# Swapping side chains on a minibinder for a DUF1161 domain-containing protein

An asparagine at the end of a helix marks this site on the target, a DUF1161 domain-containing protein. Two helices of an 82-residue minibinder meet around it. All structures and binding effects here come from computation, not measurement.

Target sequence: MFMKKLMLAVGLFAVAGSAFAAKPCEELKAEIDAKIKANGVPAYTLEIVDKGSVTDKKVVGTCDGGTKEIVYQRG

Starting binder: SAREIIRELRSLSRKLNKMAENDDDDDEKFVKIAKKALSLLMQLGMDEEELEKVKRYIKNYSIDKVIDIIVEYVIKAELALQ

Predicted complex (target, then binder):
Amino acid sequence: MFMKKLMLAVGLFAVAGSAFAAKPCEELKAEIDAKIKANGVPAYTLEIVDKGSVTDKKVVGTCDGGTKEIVYQRG
Amino acid sequence: SAREIIRELRSLSRKLNKMAENDDDDDEKFVKIAKKALSLLMQLGMDEEELEKVKRYIKNYSIDKVIDIIVEYVIKAELALQ
Repeated sequence: MFMKKLMLAVGLFAVAGSAFAAKPCEELKAEIDAKIKANGVPAYTLEIVDKGSVTDKKVVGTCDGGTKEIVYQRG
Repeated sequence: SAREIIRELRSLSRKLNKMAENDDDDDEKFVKIAKKALSLLMQLGMDEEELEKVKRYIKNYSIDKVIDIIVEYVIKAELALQ
């Protein structure tokens, strides 16, 4: 039954990708970039990285089904 | 409201960033702004462990770390309200 296969796929998606994580990384990065500028931060880096691969910068977003995150550092 | 708190936090972030850009080392001004930010972060529901970090940053006059935590929480709060 098509519904059975769809329910299993949706269940895996729900576990692997929360609502925050479904967004494409480039779209989320652009949103976060605008918000940082609104906070008056003159210089910073934003990077899309594999989840957990960068531990010395602040994680400000999760994207691409939870496989990647956006890290922020002032300066 | 949460939106008003976020707007105030953004204003304080801009003030602190301006102080940092200008090498403004007025400690009394920093503490005043940072304590106001601490109060607003408490109202946003920042947990006690994180609030203790902010208190230490203020005590140590760590303007950069105060800016960083404000920016992080404002971004997260704005994303949650979308």

Binder helix 1 hydrogen-bonds to the backbone of that asparagine, Asn39, and of its neighbor Ala38. Binder helix 4 covers the target's nonpolar Leu28, Ile32, Ile36 and Val60, and forms salt bridges with its Lys58 and Arg74. Each step makes one swap in the incumbent, the best design so far, and only an improvement is carried forward.

## Step 1: D47P

Q: True or false: D47P would boost the binder's predicted affinity.

A: False; predicted affinity stays about level. In a binder loop, Asp47 has no consistent partner, while proline touches target Phe13. An added contact need not bring a gain.

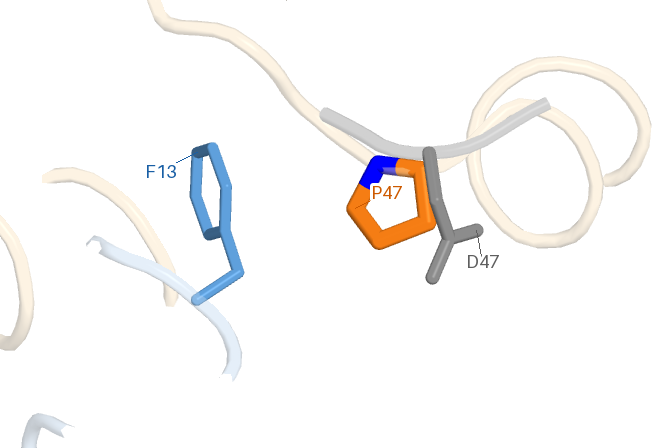
D47P near target Phe13, with the old binder laid onto the new pose, the old side chain gray, the new one orange and the target blue. Each close-up shows one of several predicted models, with close polar atoms joined by dashes; only those that persist from model to model count as bonds in the text.

## Step 2: E78N

Q: Does E78N hurt or help predicted binding?

A: It hurts, badly. Glu78 on binder helix 4 lies against target Lys35, and the variant has no reliable placement. Asparagine, shorter and neutral, probably lacks the reach and charge that suit the lysine.

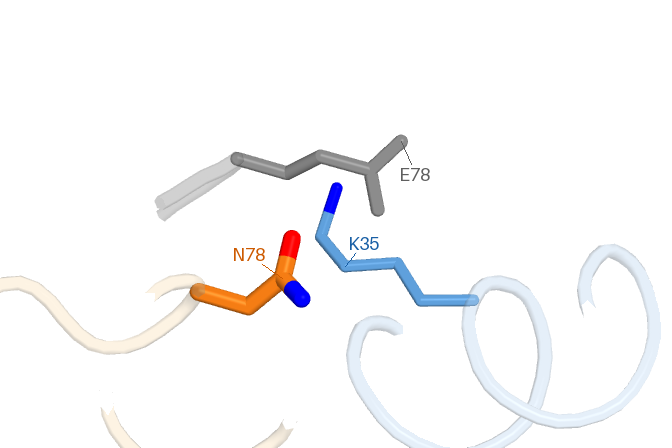
E78N overlaid on the earlier pose, beside target Lys35.

## Step 3: I75W

Q: What consequence does I75W have for binding?

A: Predicted binding becomes much weaker. Ile75 on binder helix 4 nestles among target Ile32, Lys35, Ile36 and Val60. With tryptophan, no dependable complex emerges, suggesting that its double ring is too large for this spot.

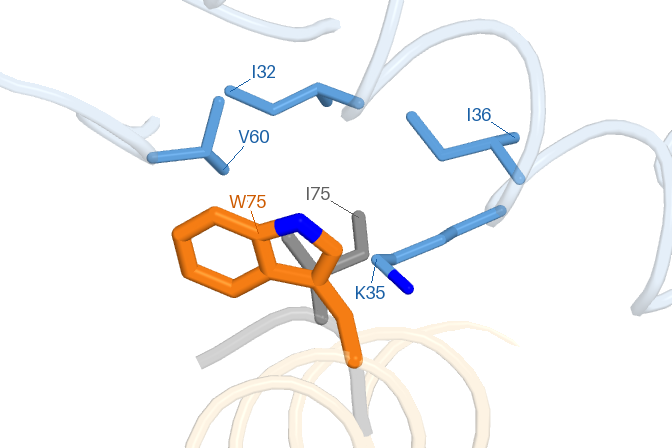
I75W among target Ile32, Lys35, Ile36 and Val60.

## Step 4: N17Y

Q: True or false: N17Y would raise affinity for the target.

A: False; computed affinity goes down. Asn17 on binder helix 1 hydrogen-bonds to the backbone of target Asn39 and touches Gly40 and Val41 just beyond. Tyrosine leaves the pose uncertain, and likely cannot reproduce that short-range bond.

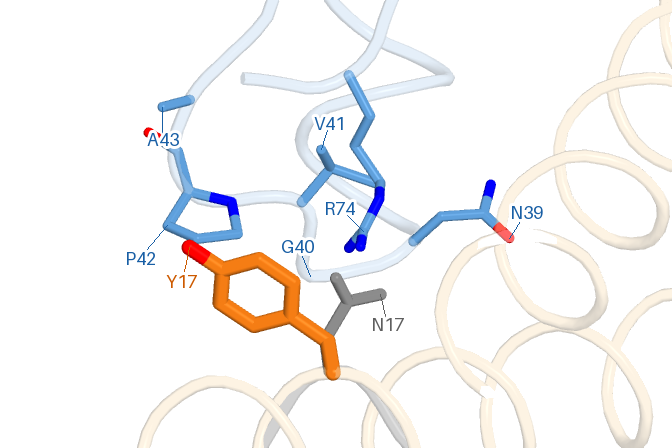
N17Y overlaid on the earlier pose, near target Asn39, Gly40, Val41 and Pro42.

## Step 5: V71W

Q: Say whether V71W hurts or helps binding.

A: It is predicted to hurt severely. Val71 on binder helix 4 fits against target Asn39, Val41 and Tyr72. The variant cannot be placed with confidence, perhaps because tryptophan holds the helix away from a surface that valine approaches closely.

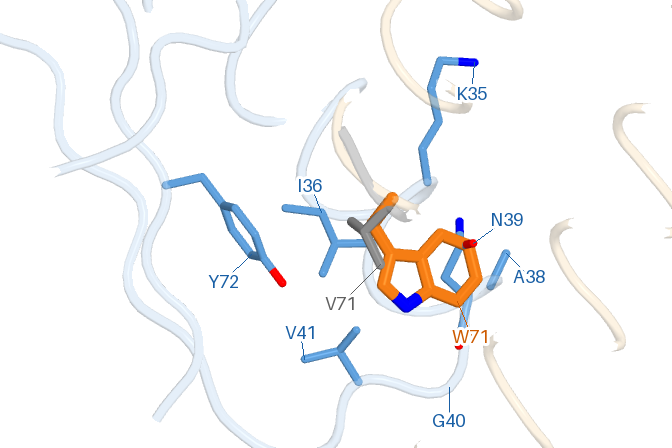
V71W overlaid on the earlier pose, near target Asn39, Val41 and Tyr72.

## Step 6: I75Y

Q: What does I75Y do to binding?

A: Modelled binding becomes far weaker. Binder Ile75 again gives up its seat by target Ile32 and Ile36, and no convincing pose remains. Tyrosine brings a broad ring and a polar hydroxyl, either of which may be unwelcome there.

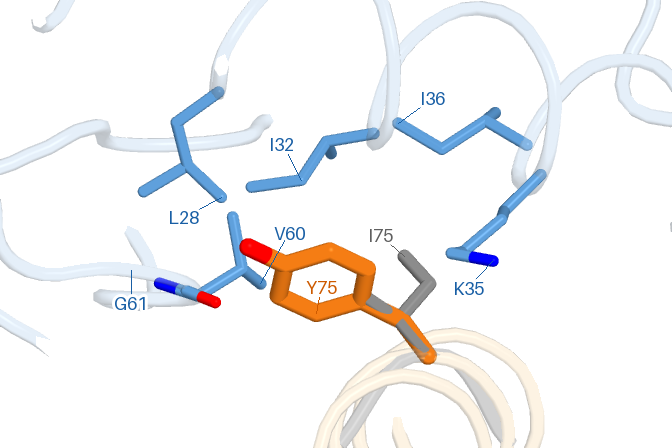
I75Y overlaid on the earlier pose, near target Ile32, Lys35, Ile36 and Val60.

## Step 7: I67Y

Q: True or false: I67Y would strengthen binding.

A: False; predicted affinity drops sharply. Ile67 on binder helix 4 rests against target Arg74. Aromatic rings often pair well with arginine, but this variant has no trustworthy pose, so the ring may simply lack room.

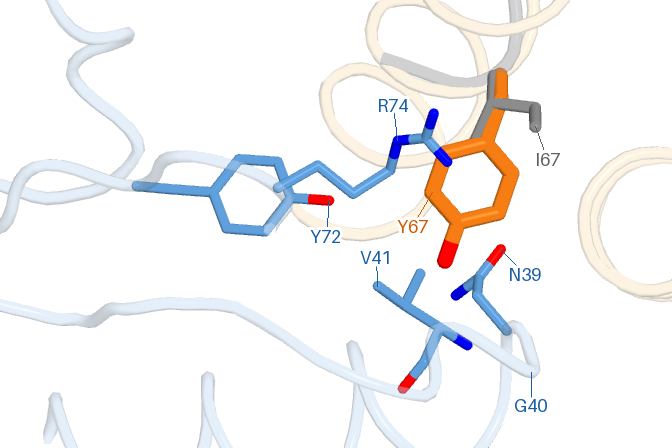
I67Y overlaid on the earlier pose, near target Val41, Tyr72 and Arg74.

## Step 8: S13N

Q: Does S13N hurt or help computed binding?

A: It hurts. Ser13 on binder helix 1 touches target Asn39 and hydrogen-bonds to its backbone. Asparagine can also donate a hydrogen bond, yet the pose becomes doubtful. Its extra length plausibly misplaces the donor.

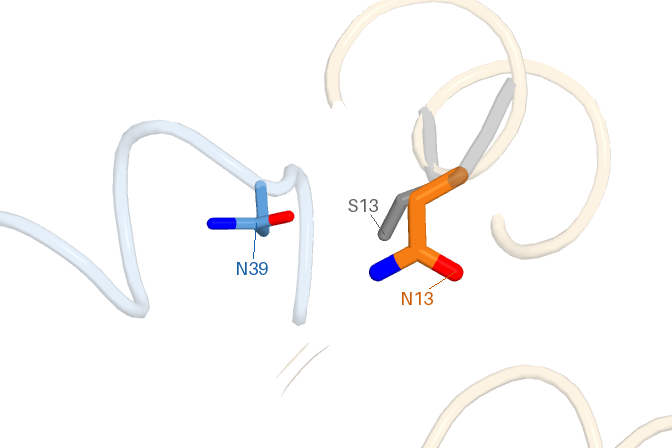
S13N overlaid on the earlier pose, beside target Asn39.

## Step 9: D64H

Q: What consequence does D64H have for binding?

A: Essentially none is predicted. Asp64 on binder helix 4 forms a salt bridge with target Arg74. Histidine still touches the arginine but loses the bridge, and binder Ile67 loses its contact with Arg74. This charge pair appears dispensable.

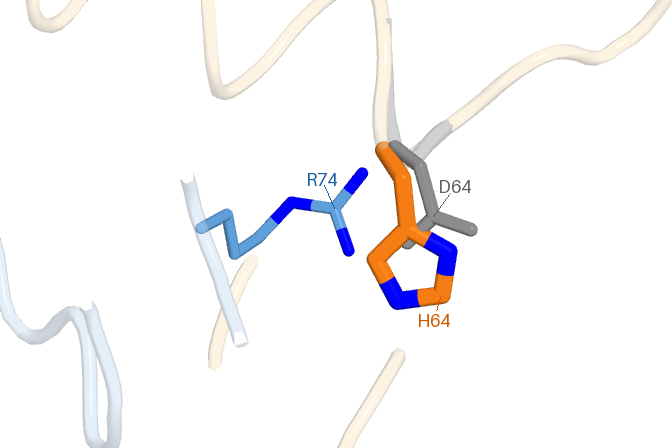
D64H beside target Arg74, with the old binder laid onto the new pose.

## Step 10: V74N

Q: True or false: V74N would boost the binder's affinity.

A: False; expected affinity falls steeply. Val74 on binder helix 4 only grazes target Asn39, so its contacts do not explain why the variant lacks a reliable pose. Polar asparagine may disturb the binder's own packing or helix.

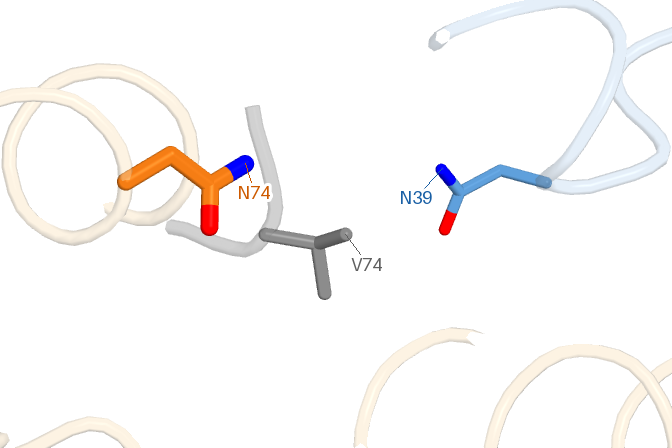
V74N overlaid on the earlier pose, beside target Asn39.

## Step 11: E72V

Q: Say whether E72V hurts or helps predicted binding.

A: It helps greatly, and the variant becomes the incumbent. Glu72 on binder helix 4 forms a salt bridge with target Lys58. Valine gives up the bridge, keeps touching the lysine and adds target Val60 and Tyr72. Covering this largely nonpolar strand surface seems worth more than a charge pair, which must compete with water.

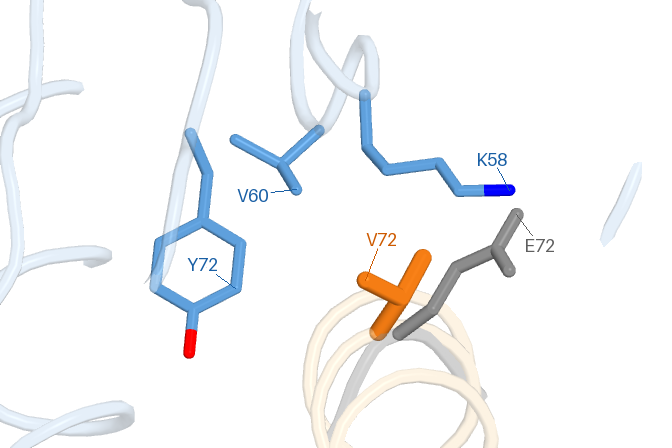
E72V against target Lys58, Val60 and Tyr72, with the old binder laid onto the new pose.

## Step 12: Y73V

Q: What effect does Y73V have on binding?

A: Predicted binding is about unchanged, so Tyr73 stays. Neither side chain at this position on binder helix 4 steadily meets the target. Elsewhere, binder Val74 gains contact with target Asn39, and binder Ile75 with target Val60, to no evident benefit.

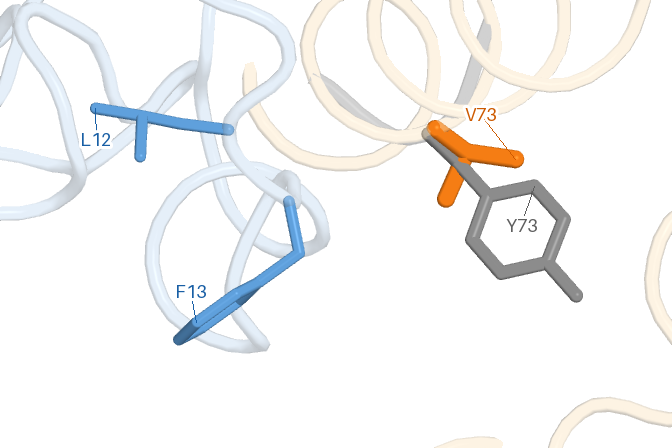
Y73V with target Leu12 and Phe13.

## Step 13: D64G

Q: True or false: D64G would increase affinity.

A: True; predicted affinity goes up, and the incumbent now carries D64G/E72V. Binder Asp64's salt bridge with target Arg74 gives way to a hydrogen bond from the glycine backbone, while binder Ile67 loses touch with the arginine. Histidine also removes the charge but brings no gain, so the benefit may come from clearing Arg74's path to the backbone.

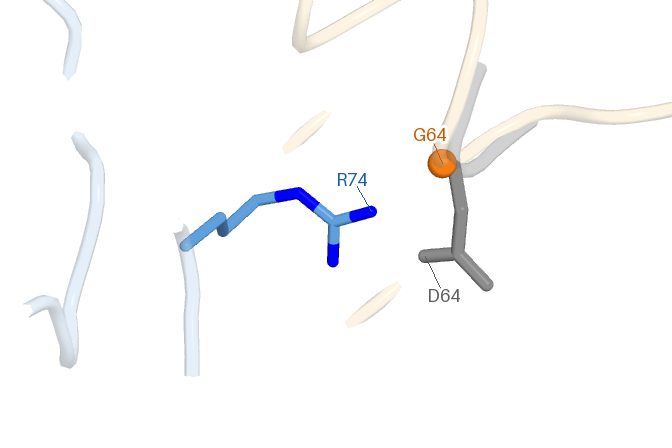
D64G beside target Arg74.

## Step 14: I75N

Q: Does I75N hurt or help binding?

A: It is predicted to hurt a great deal. In the incumbent, binder Ile75 contacts target Ile32 and Ile36. Asparagine keeps Ile32 and hydrogen-bonds to the backbone of target Val60. Binder Val71 shifts from target Val41 to Ile36, and binder Ser13 and Arg14 each lose an interaction with target Asn39. The new bond apparently cannot repay these losses. Together with the aromatic swaps, this suggests that the position needs both moderate size and nonpolar character.

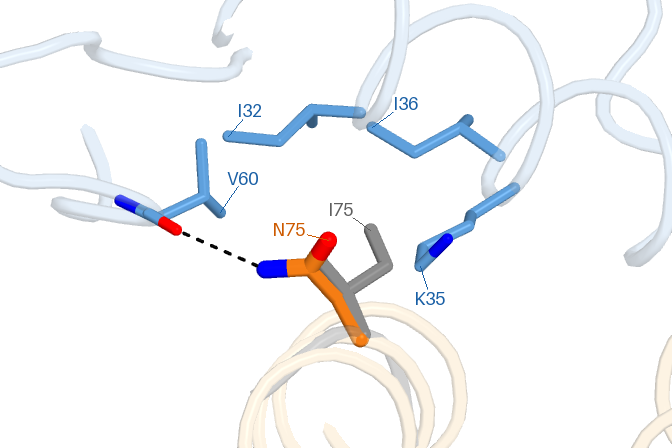
I75N among target Ile32, Lys35, Ile36 and Val60.

## Step 15: M46V

Q: What consequence does M46V have for binding?

A: Computed binding stays much the same. Met46, in a binder loop, has no lasting target contact. Valine meets target Phe13, as do binder Leu44 and Lys76, and binder Ala80 reaches target Ala16. Losses may offset these gains: binder Arg14 drops its backbone bond to target Asn39, and binder Val71 and Val72 part from target Val41 and Tyr72, respectively.

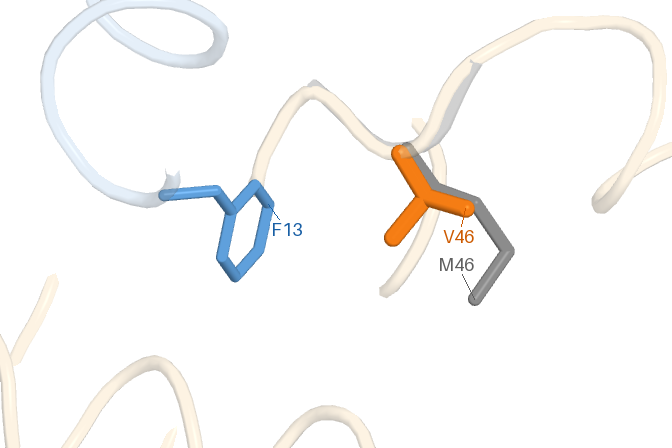
M46V near target Phe13, with the old binder laid onto the new pose.

## Step 16: L79W

Q: True or false: L79W would improve affinity for the target.

A: False; modelled affinity goes far down. Leu79 on binder helix 4 sits against target Phe20, Leu28, Ile32 and Lys35. Tryptophan trades Ile32 for the target's charged Lys23 and Glu31. Binder Glu78 gains a salt bridge with target Lys35, while binder Val71 loses target Val41. The ring probably spreads over the polar rim of a patch that leucine fits more closely.

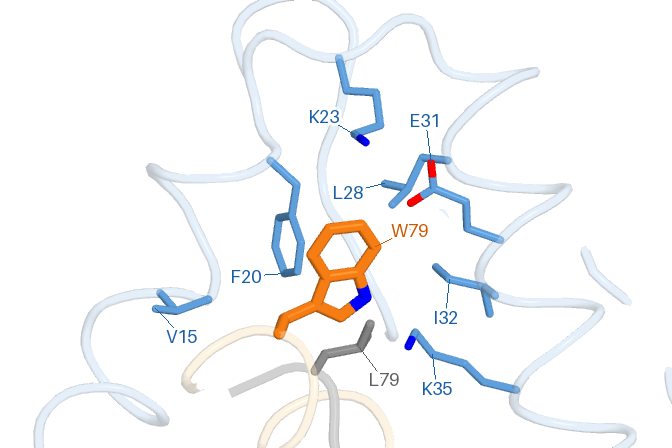
L79W near target Phe20, Lys23, Leu28, Glu31, Ile32 and Lys35.

## The final design: D64G/E72V

The best design overall carries D64G/E72V and is predicted to bind far better than the start, in a confidently modelled complex.

Final binder: SAREIIRELRSLSRKLNKMAENDDDDDEKFVKIAKKALSLLMQLGMDEEELEKVKRYIKNYSIGKVIDIIVVYVIKAELALQ

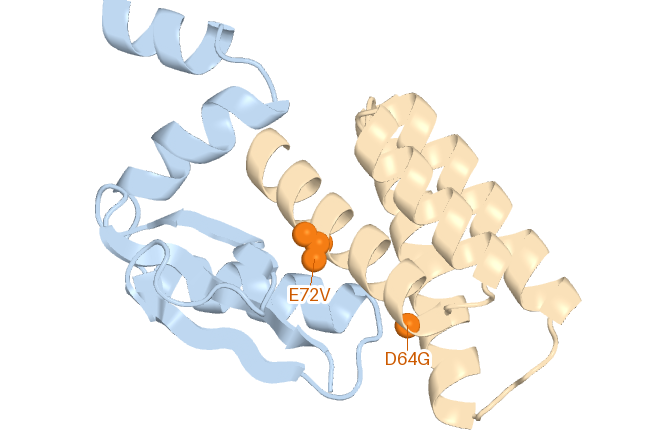
The whole final complex, with the target pale blue, the binder pale orange and the D64G/E72V changes as orange spheres.

## What this target wants

The predictions favor compact aliphatic side chains along binder helix 4. Val71 and Val72 cover the target's Val41, Val60 and Tyr72, while Ile75 and Leu79 cover its Leu28, Ile32 and Ile36. Around that core, they favor short hydrogen-bond donors, binder Ser13 and Asn17, at the backbone of target Asn39, and binder Glu78 beside target Lys35. Target Arg74 is best served, among the options tried, by glycine at binder position 64, with binder Asp68 supplying a salt bridge.

The predictions disfavor large aromatics at binder positions 17, 67, 71, 75 and 79, and asparagine at 13, 74, 75 and 78. New loop contacts with target Phe13 bring no computed gain, and a close fit appears to matter more here than extra bulk or another salt bridge.